The target is a bacterial DUF2283 domain-containing protein.

Target sequence: MKSVLLGVRGLDFPGGDGRRVEGTQLFLAYPSEGVIGQESCKVFVQPNSCPSNIQDYIGAEIDVAYNNKGKVIGIEL

Starting binder sequence: MDELEDIIDEINEVFAINMADAEDEIARERRRNSSSSTGELEEIIRRGIERLRSAFDRILSRSSSSRARRIARSYIRQFYRQLSEKIRQ

Predicted complex (target, then binder):
Amino acid sequence: MKSVLLGVRGLDFPGGDGRRVEGTQLFLAYPSEGVIGQESCKVFVQPNSCPSNIQDYIGAEIDVAYNNKGKVIGIEL
Amino acid sequence: MDELEDIIDEINEVFAINMADAEDEIARERRRNSSSSTGELEEIIRRGIERLRSAFDRILSRSSSSRARRIARSYIRQFYRQLSEKIRQ
């Protein structure tokens, strides 16, 4: 799904299972039915699904792939 | 893919997102009003706990795992403890 990348935030928290919870939060904007302008959301992307240079694309349109459970599985820049 | 691993991944992700959101709300409230009462900051924590519980309940409705439920409860305690410490600083 095409989205404008508004921002990124690195997350790194102690997990309840003893592992660290690491990843990147993306702030996205996109057209949506019933919204004048754009709708926005935040998505969590696991490290293995997030390009290491994602911050270079702030302000650009990116293509975010989701699975049928709504989890981000890929990003095309 | 292991269904339990997927459930735990979702719980971890929900926790990470909601923790970051609550920290941001607290920081924004402090910038807006440096003399914000503890009650206003505690309300941010309380709302965050409600969002976290709601999201966890949705995820856990797909699982009978006692381990997943234990992890979710631990996250609720961690959320409260860490943010309560943060607003006292």
């Amino acid at each position: 799904m095409k989205s404008v990348l508004l921002g990124v935030r690195g997350l790194d928290f102690p997990g309840g299972d003893g592992r660290r919870v690491e990843g990147t939060q993306l702030f996205l904007a996109y057209p949506s039915e019933g919204v004048i302008g754009q709708e926005s959301c935040k998505v969590f992307v696991q490290p293995n699904s997030c390009p290491s240079n994602i911050q270079d694309y702030i302000g650009a349109e990116i293509d975010v792939a989701y699975n049928n459970k709504g989890k981000v599985i890929g990003i095309e820049l | 893919m292991d269904e339990l691993e997927d459930i735990i991944d979702e719980i971890n992700e929900v926790f990470a997102i909601n923790m970051a959101d609550a920290e941001d709300e607290i920081a924004r409230e402090r910038r807006r009003n440096s003399s914000s009462s503890t009650g206003e900051l505690e309300e941010i924590i309380r709302r965050g706990i409600e969002r976290l519980r709601s999201a966890f309940d949705r995820i856990l409705s797909r699982s009978s795992s006692s381990r997943a439920r234990r992890i979710a409860r631990s996250y609720i305690r961690q959320f409260y403890r860490q943010l309560s410490e943060k607003i006292r600083q």

All structures and binding outcomes here are computed predictions, and none has been tested by experiment.

## Round 1: Ala16 and Met19

When the binder mutations Ala16 to Leu and Met19 to Glu are modeled, the complex is essentially unaffected. Both sit in helix 1. The starting design has no reliable placement on the target, and neither does this variant, so there are no contacts to compare. The starting design remains the incumbent, the best so far.

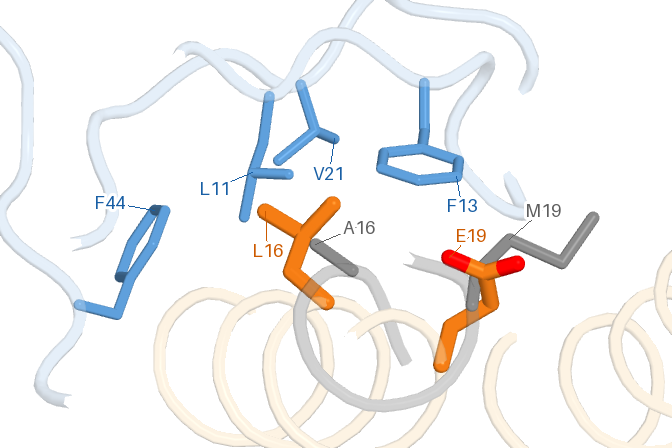
Ala16 to Leu and Met19 to Glu with target Leu11, Phe13, Val21 and Phe44; in close-ups, old side chains are gray, new ones orange and target residues blue. These views use one predicted model apiece and draw its polar contacts as dashes; the text goes by what most predictions agree on, which may be fewer bonds.

## Round 2: Asp9

The variant Asp9 to Gln is predicted to leave affinity about where it was. Removing this negative charge from helix 1 is not enough to settle the binder on the target, and the mutation is not kept.

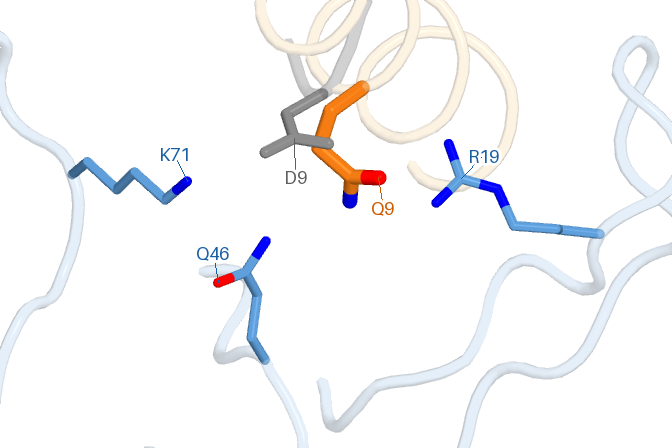
Asp9 to Gln with target Arg19, Gln46 and Lys71.

## Round 3: Asp9, Val14 and Ile17

Following Asp9 to Gln, Val14 to Asp and Ile17 to Met, predicted binding is greatly enhanced, and the variant becomes the incumbent. Helix 1 now has a defined position. Met17 lies against the target's strand residues Gln25, Lys42, Val43 and Phe44, Gln9 touches target Gln46, and Asp14 has no lasting partner.

Methionine is unbranched and flexible, so it plausibly fits this surface better than the stiffer isoleucine. Gln9 achieved nothing alone, which implicates at least one of the other mutations, but we cannot divide the credit.

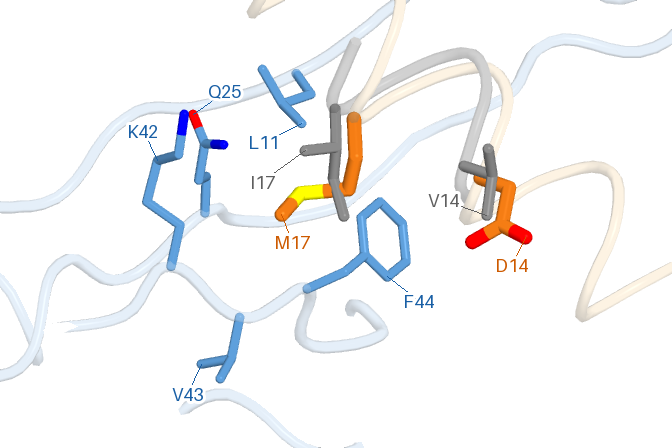
Ile17 to Met and Val14 to Asp with target Leu11, Gln25, Lys42, Val43 and Phe44.

## Round 4: Glu13, Ala20 and Asp21

In the variant with Glu13 to Met, Ala20 to Glu and Asp21 to Lys, predicted recognition of the target is far poorer. The binder no longer docks reliably, and the incumbent stays.

In the incumbent, Glu13 rests on target Phe44 and forms a salt bridge with target Lys71, while Asp21 pairs with target Lys42. The mutations remove both acids and put a positive charge where Lys42 could repel it. Ala20, which only grazed target Arg9, Leu11, Phe13 and Gln25, also becomes larger and charged. Any of these changes could be responsible.

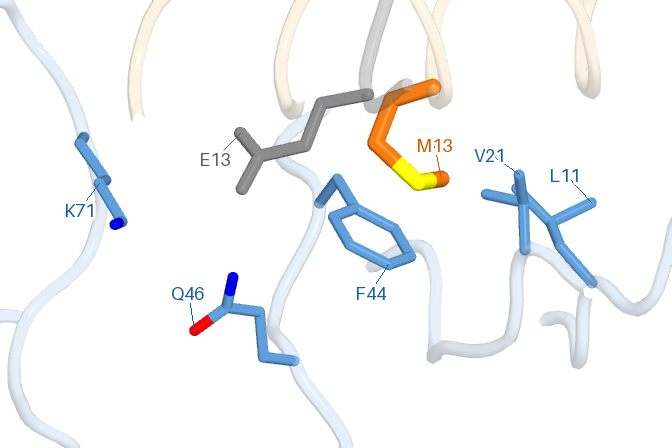
Glu13 to Met with target Leu11, Val21, Phe44, Gln46 and Lys71.

## Round 5: Tyr75

When Tyr75 to His is modeled, the complex is strongly stabilized, giving a new incumbent. In helix 3, Tyr75 lay against target Gly15, Gly16 and Val21 and hydrogen-bonded to target Asp17. His75 keeps the Gly15 contact and bonds to the backbone of Gly16. Elsewhere, binder Phe15 gains target Pro14 and Gly15, and binder Ala20 meets target Phe13, though binder Gln82 loses its hydrogen bond to the target's Pro14 backbone.

This is a lone mutation, so the credit is clear. Glycines leave their backbone accessible, and the smaller ring may let the binder sit more snugly against them.

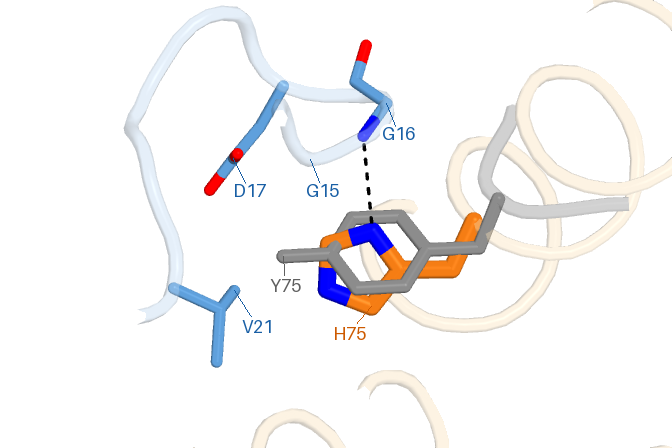
Tyr75 to His with target Gly15, Gly16, Asp17 and Val21.

## Round 6: Asp14 and Met19

The variant Asp14 to Glu and Met19 to Phe is predicted to lower affinity sharply and is discarded. In the incumbent, Asp14 now forms a salt bridge with target Lys71, and Met19 leans on target Phe13. Neither replacement holds a steady contact. Binder Gln9 also loses target Gln46, and binder Phe15 shifts from target Pro14 toward Phe13.

A new salt bridge from binder Glu5 to target Arg19 does not compensate. Even substitutions that preserve charge or hydrophobicity can apparently disturb the fit.

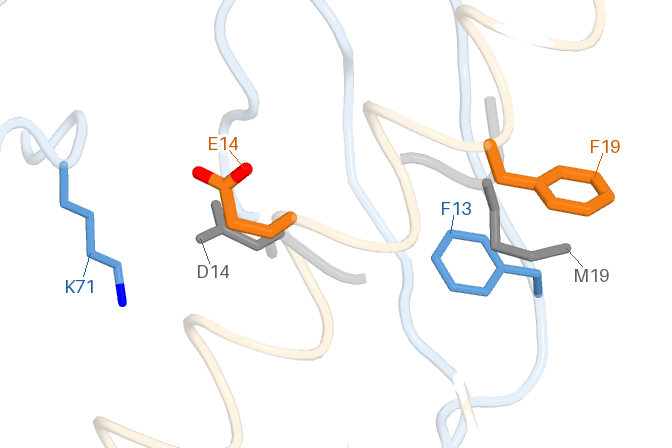
Met19 to Phe and Asp14 to Glu with target Phe13 and Lys71.

## Round 7: Glu10, Glu13 and Ala16

Following Glu10 to Leu, Glu13 to Leu and Ala16 to Tyr, predicted binding is greatly reduced. No dependable docking survives, and the incumbent stands. Glu10 had touched target Lys71, while Glu13 and Ala16 both met target Phe44.

The leucines remove negative charge near a lysine, and tyrosine may need more room than alanine's site offers. Round 4 also replaced Glu13 with a hydrophobic residue and lost the docking, but neither round isolates that position.

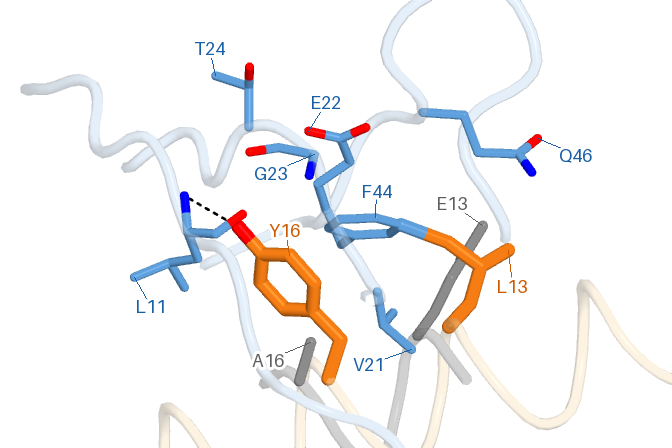
Ala16 to Tyr and Glu13 to Leu with target Leu11, Val21, Phe44 and Gln46.

## Round 8: Phe15 and Met17

In the Phe15 to Ala and Met17 to Ile variant, predicted recognition is far poorer, so neither mutation is kept. Phe15 covered target Pro14, Gly15 and Val21, whereas alanine touches only target Phe13. Ile17 keeps target Phe44 but misses Gln25, Lys42 and Val43. Binder Ala16 and Gln9 lose their partners as well.

New polar contacts appear at binder Glu5, Asn12 and Glu13, but they seem a poor exchange for the lost packing. The result fits a role for Met17 in round 3, without proving it.

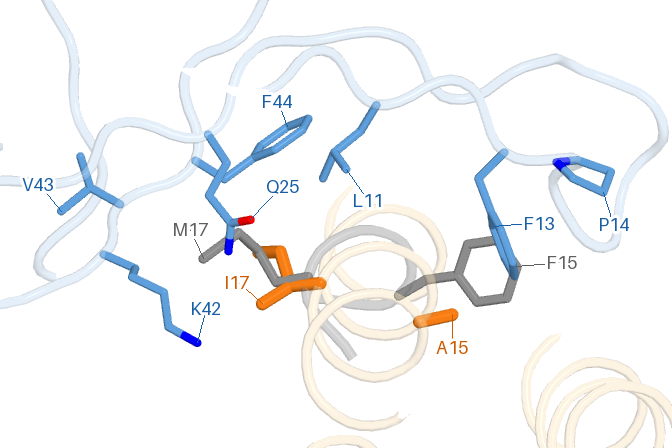
Met17 to Ile and Phe15 to Ala with target Phe13, Pro14, Gln25, Lys42, Val43 and Phe44.

## Round 9: Ala20, Ile71 and His75

When Ala20 to Ile, Ile71 to Met and His75 to Glu are modeled, the complex is strongly destabilized, and the incumbent is retained. Ile20 reaches target Arg9 and Leu11 in place of Phe13. In helix 3, Met71 presses on target Asp17, which isoleucine only brushed.

Glu75 preserves the hydrogen bond to the target's Gly16 backbone but brings a negative charge close to Asp17. Binder Phe15 also comes away from target Pro14 and Val21. Charge repulsion and a shifted helix 1 are both plausible causes.

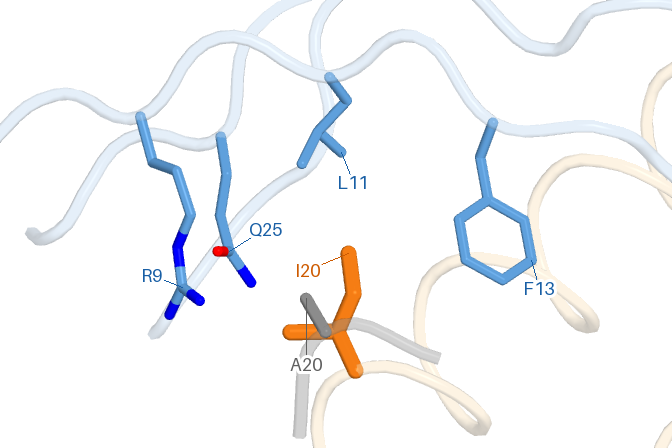
Ala20 to Ile with target Arg9, Leu11, Phe13 and Gln25.

## Round 10: Glu23 and Gln78

The variant Glu23 to Ile and Gln78 to Tyr is predicted to lower affinity substantially and is set aside. Position 23 touches target Phe13 either way. In helix 3, Gln78 lay along target Gly15 and Gly16, while tyrosine contacts Pro14 and Gly16. Binder Phe15 and Gln82 both lose Pro14, suggesting that the bulky ring wins that contact at its neighbors' expense, though Ile23 may contribute too.

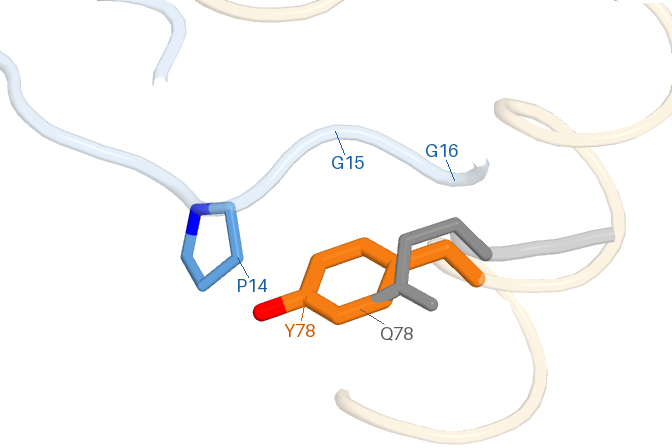
Gln78 to Tyr with target Pro14, Gly15 and Gly16.

## Round 11: Asp6 and Gln82

Following Asp6 to Glu and Gln82 to Asn, predicted binding is enhanced, and both enter the incumbent. Position 6 has no steady target contact in either form. In helix 3, Asn82 keeps glutamine's contact with target Pro14 and adds a hydrogen bond to its backbone. Binder Glu13 gains a bond to target Gln46, while binder Ala20 loses target Phe13.

The shorter amide may be better placed to reach the backbone. That makes Asn82 the likelier contributor, although it is not tested alone.

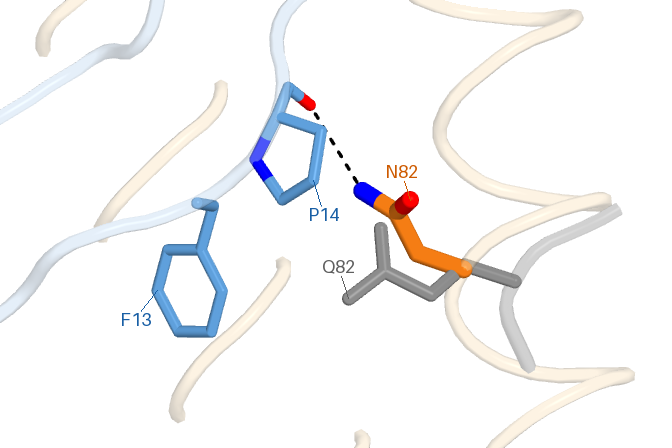
Gln82 to Asn with target Phe13 and Pro14.

## Round 12: Arg58

In the Arg58 to Glu variant, predicted recognition is intact. This helix 2 position has no steady contact with the target before or after, which probably explains why reversing its charge matters so little. The incumbent keeps Arg58.

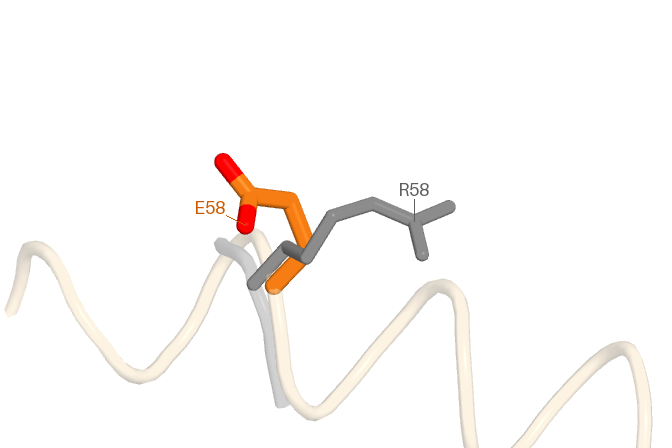
Arg58 to Glu, with no target residue close enough to draw.

## Round 13: Ile8, Asn12 and Tyr80

When Ile8 to Lys, Asn12 to Arg and Tyr80 to Glu are modeled, the complex is about as stable as before, and the incumbent stays. Positions 8 and 80 do not engage the target. Arg12 keeps asparagine's contact with target Val21 and adds a salt bridge to target Asp17 and a hydrogen bond to the target's Arg20 backbone. Binder Glu6 also pairs with target Lys69.

The contacts alone would suggest a gain. Perhaps the cost of stripping water from charged groups offsets it, or the other mutations do.

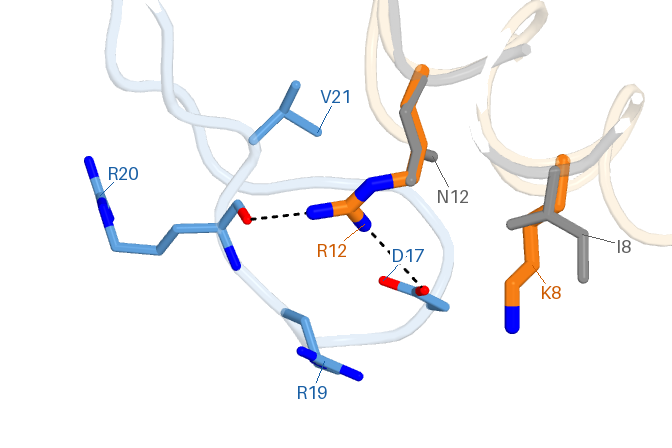
Asn12 to Arg and Ile8 to Lys with target Asp17, Arg19, Arg20 and Val21.

## Round 14: Glu5

The variant Glu5 to Gln is predicted to preserve affinity and is not carried forward. Neither side chain holds a target contact at this early position in helix 1. Glu5 paired with target Arg19 only in variants that fared much worse, and the incumbent does not appear to depend on its charge.

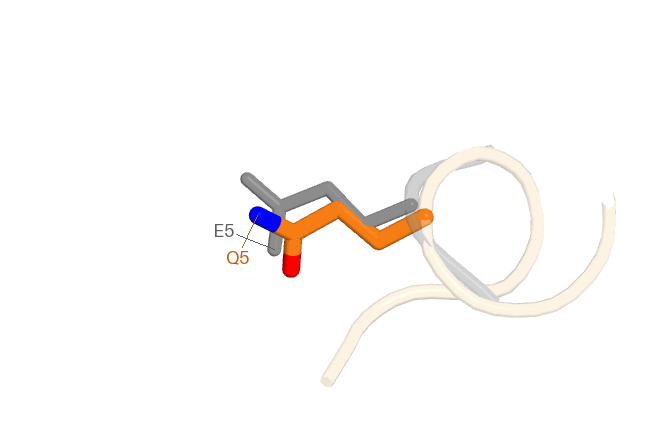
Glu5 to Gln, with no target residue near enough to show.

## Round 15: Glu23, Gln78 and Asn82

Following Glu23 to Arg, Gln78 to Asn and Asn82 to Leu, predicted binding is reduced, leaving the incumbent in place. Arg23 still touches target Phe13. Asn78 trades glutamine's packing against target Pro14 and Gly15 for hydrogen bonds to their backbone. Leu82 stays on Pro14, but its side chain cannot hydrogen-bond.

Binder Phe15 also loses target Pro14 and Gly15. The new bonds seemingly fail to repay what is lost along this stretch.

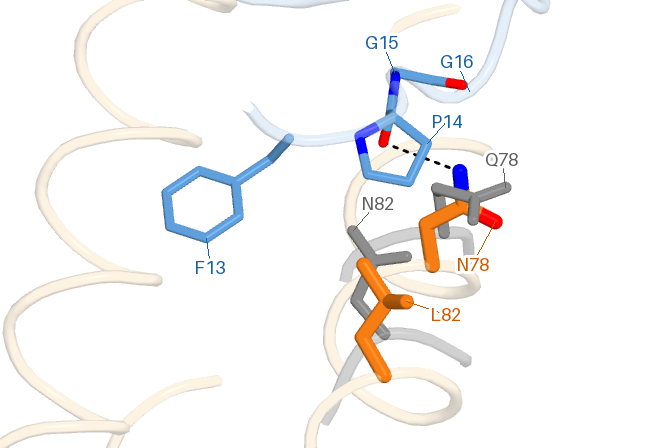
Gln78 to Asn and Asn82 to Leu with target Phe13, Pro14, Gly15 and Gly16.

## Round 16: Glu13, Asp21 and Asn82

In the variant with Glu13 to Asn, Asp21 to Asn and Asn82 to Gln, predicted recognition is poorer, and the incumbent holds. Asn13 retains the contacts with target Phe44 and Gln46. Asn21 turns the salt bridge with target Lys42 into a hydrogen bond, and Gln82 gives up the bond to the target's Pro14 backbone.

The setback is milder than in round 4, perhaps because these replacements stay polar and reverse no charge. Its cause cannot be pinned on one mutation.

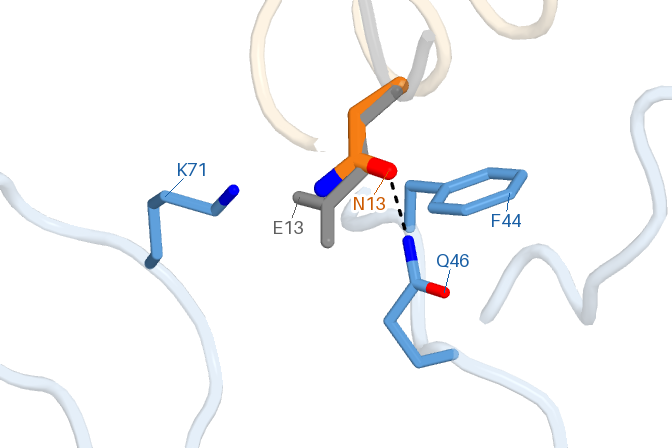
Glu13 to Asn with target Phe44, Gln46 and Lys71.

## Round 17: Phe15 and Ser74

When Phe15 to Ile and Ser74 to Lys are modeled, the complex is strongly destabilized, and the variant is dropped. Lys74, in helix 3, touches target Gly16 as serine did. Ile15, like alanine in round 8, abandons target Pro14, Gly15 and Val21 for Phe13. Binder Glu23 and Arg62 also lose their contacts, with target Phe13 and Lys69 respectively.

Hydrophobicity alone seems insufficient at position 15. The broad aromatic ring probably matters, though both replacements came with a second mutation.

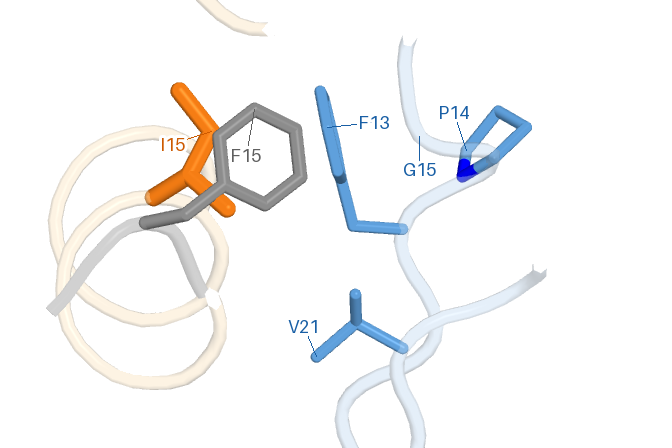
Phe15 to Ile with target Phe13, Pro14, Gly15 and Val21.

## The resulting design

The best design overall is the round 11 incumbent, which carries Asp6 to Glu, Asp9 to Gln, Val14 to Asp, Ile17 to Met, Tyr75 to His and Gln82 to Asn. It is predicted to bind far better than the start, with a confidently modeled interface.

Final sequence: MDELEEIIQEINEDFAMNMADAEDEIARERRRNSSSSTGELEEIIRRGIERLRSAFDRILSRSSSSRARRIARSHIRQFYRNLSEKIRQ

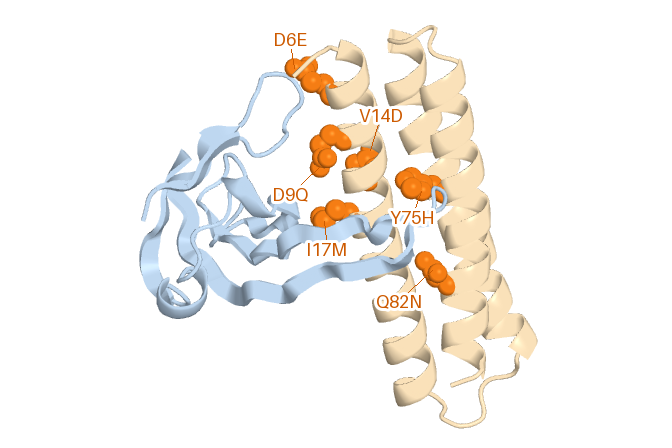
The whole final complex, with the target pale blue, the binder pale orange and side chains that differ from the start as orange spheres.

## What this target wants

On binder helix 1, the predictions favor a flexible Met17 against target Gln25, Lys42, Val43 and Phe44, and an aromatic Phe15 over target Pro14, Gly15 and Val21. Nearby, they favor small residues at 16 and 20, and Met19 against target Phe13. Acids complement the target's basic residues: binder Asp14 pairs with Lys71, Asp21 with Lys42 and Asp24 with Arg9. Binder Glu13 both packs against target Phe44 and bonds to target Gln46.

On helix 3, they favor modest, uncharged polar side chains along the target's Pro14 to Gly16 stretch: His75, Gln78 and Asn82. Only His75 has its benefit shown in isolation.

The predictions argue against removing the interface acids, placing negative charge near target Asp17, adding bulk at binder positions 16, 20 or 78, and replacing or dislodging Phe15. Those warnings come from combined mutations, so they are provisional. Changes at binder positions 5 and 58 make little predicted difference, and extra polar contacts are no guarantee of a gain.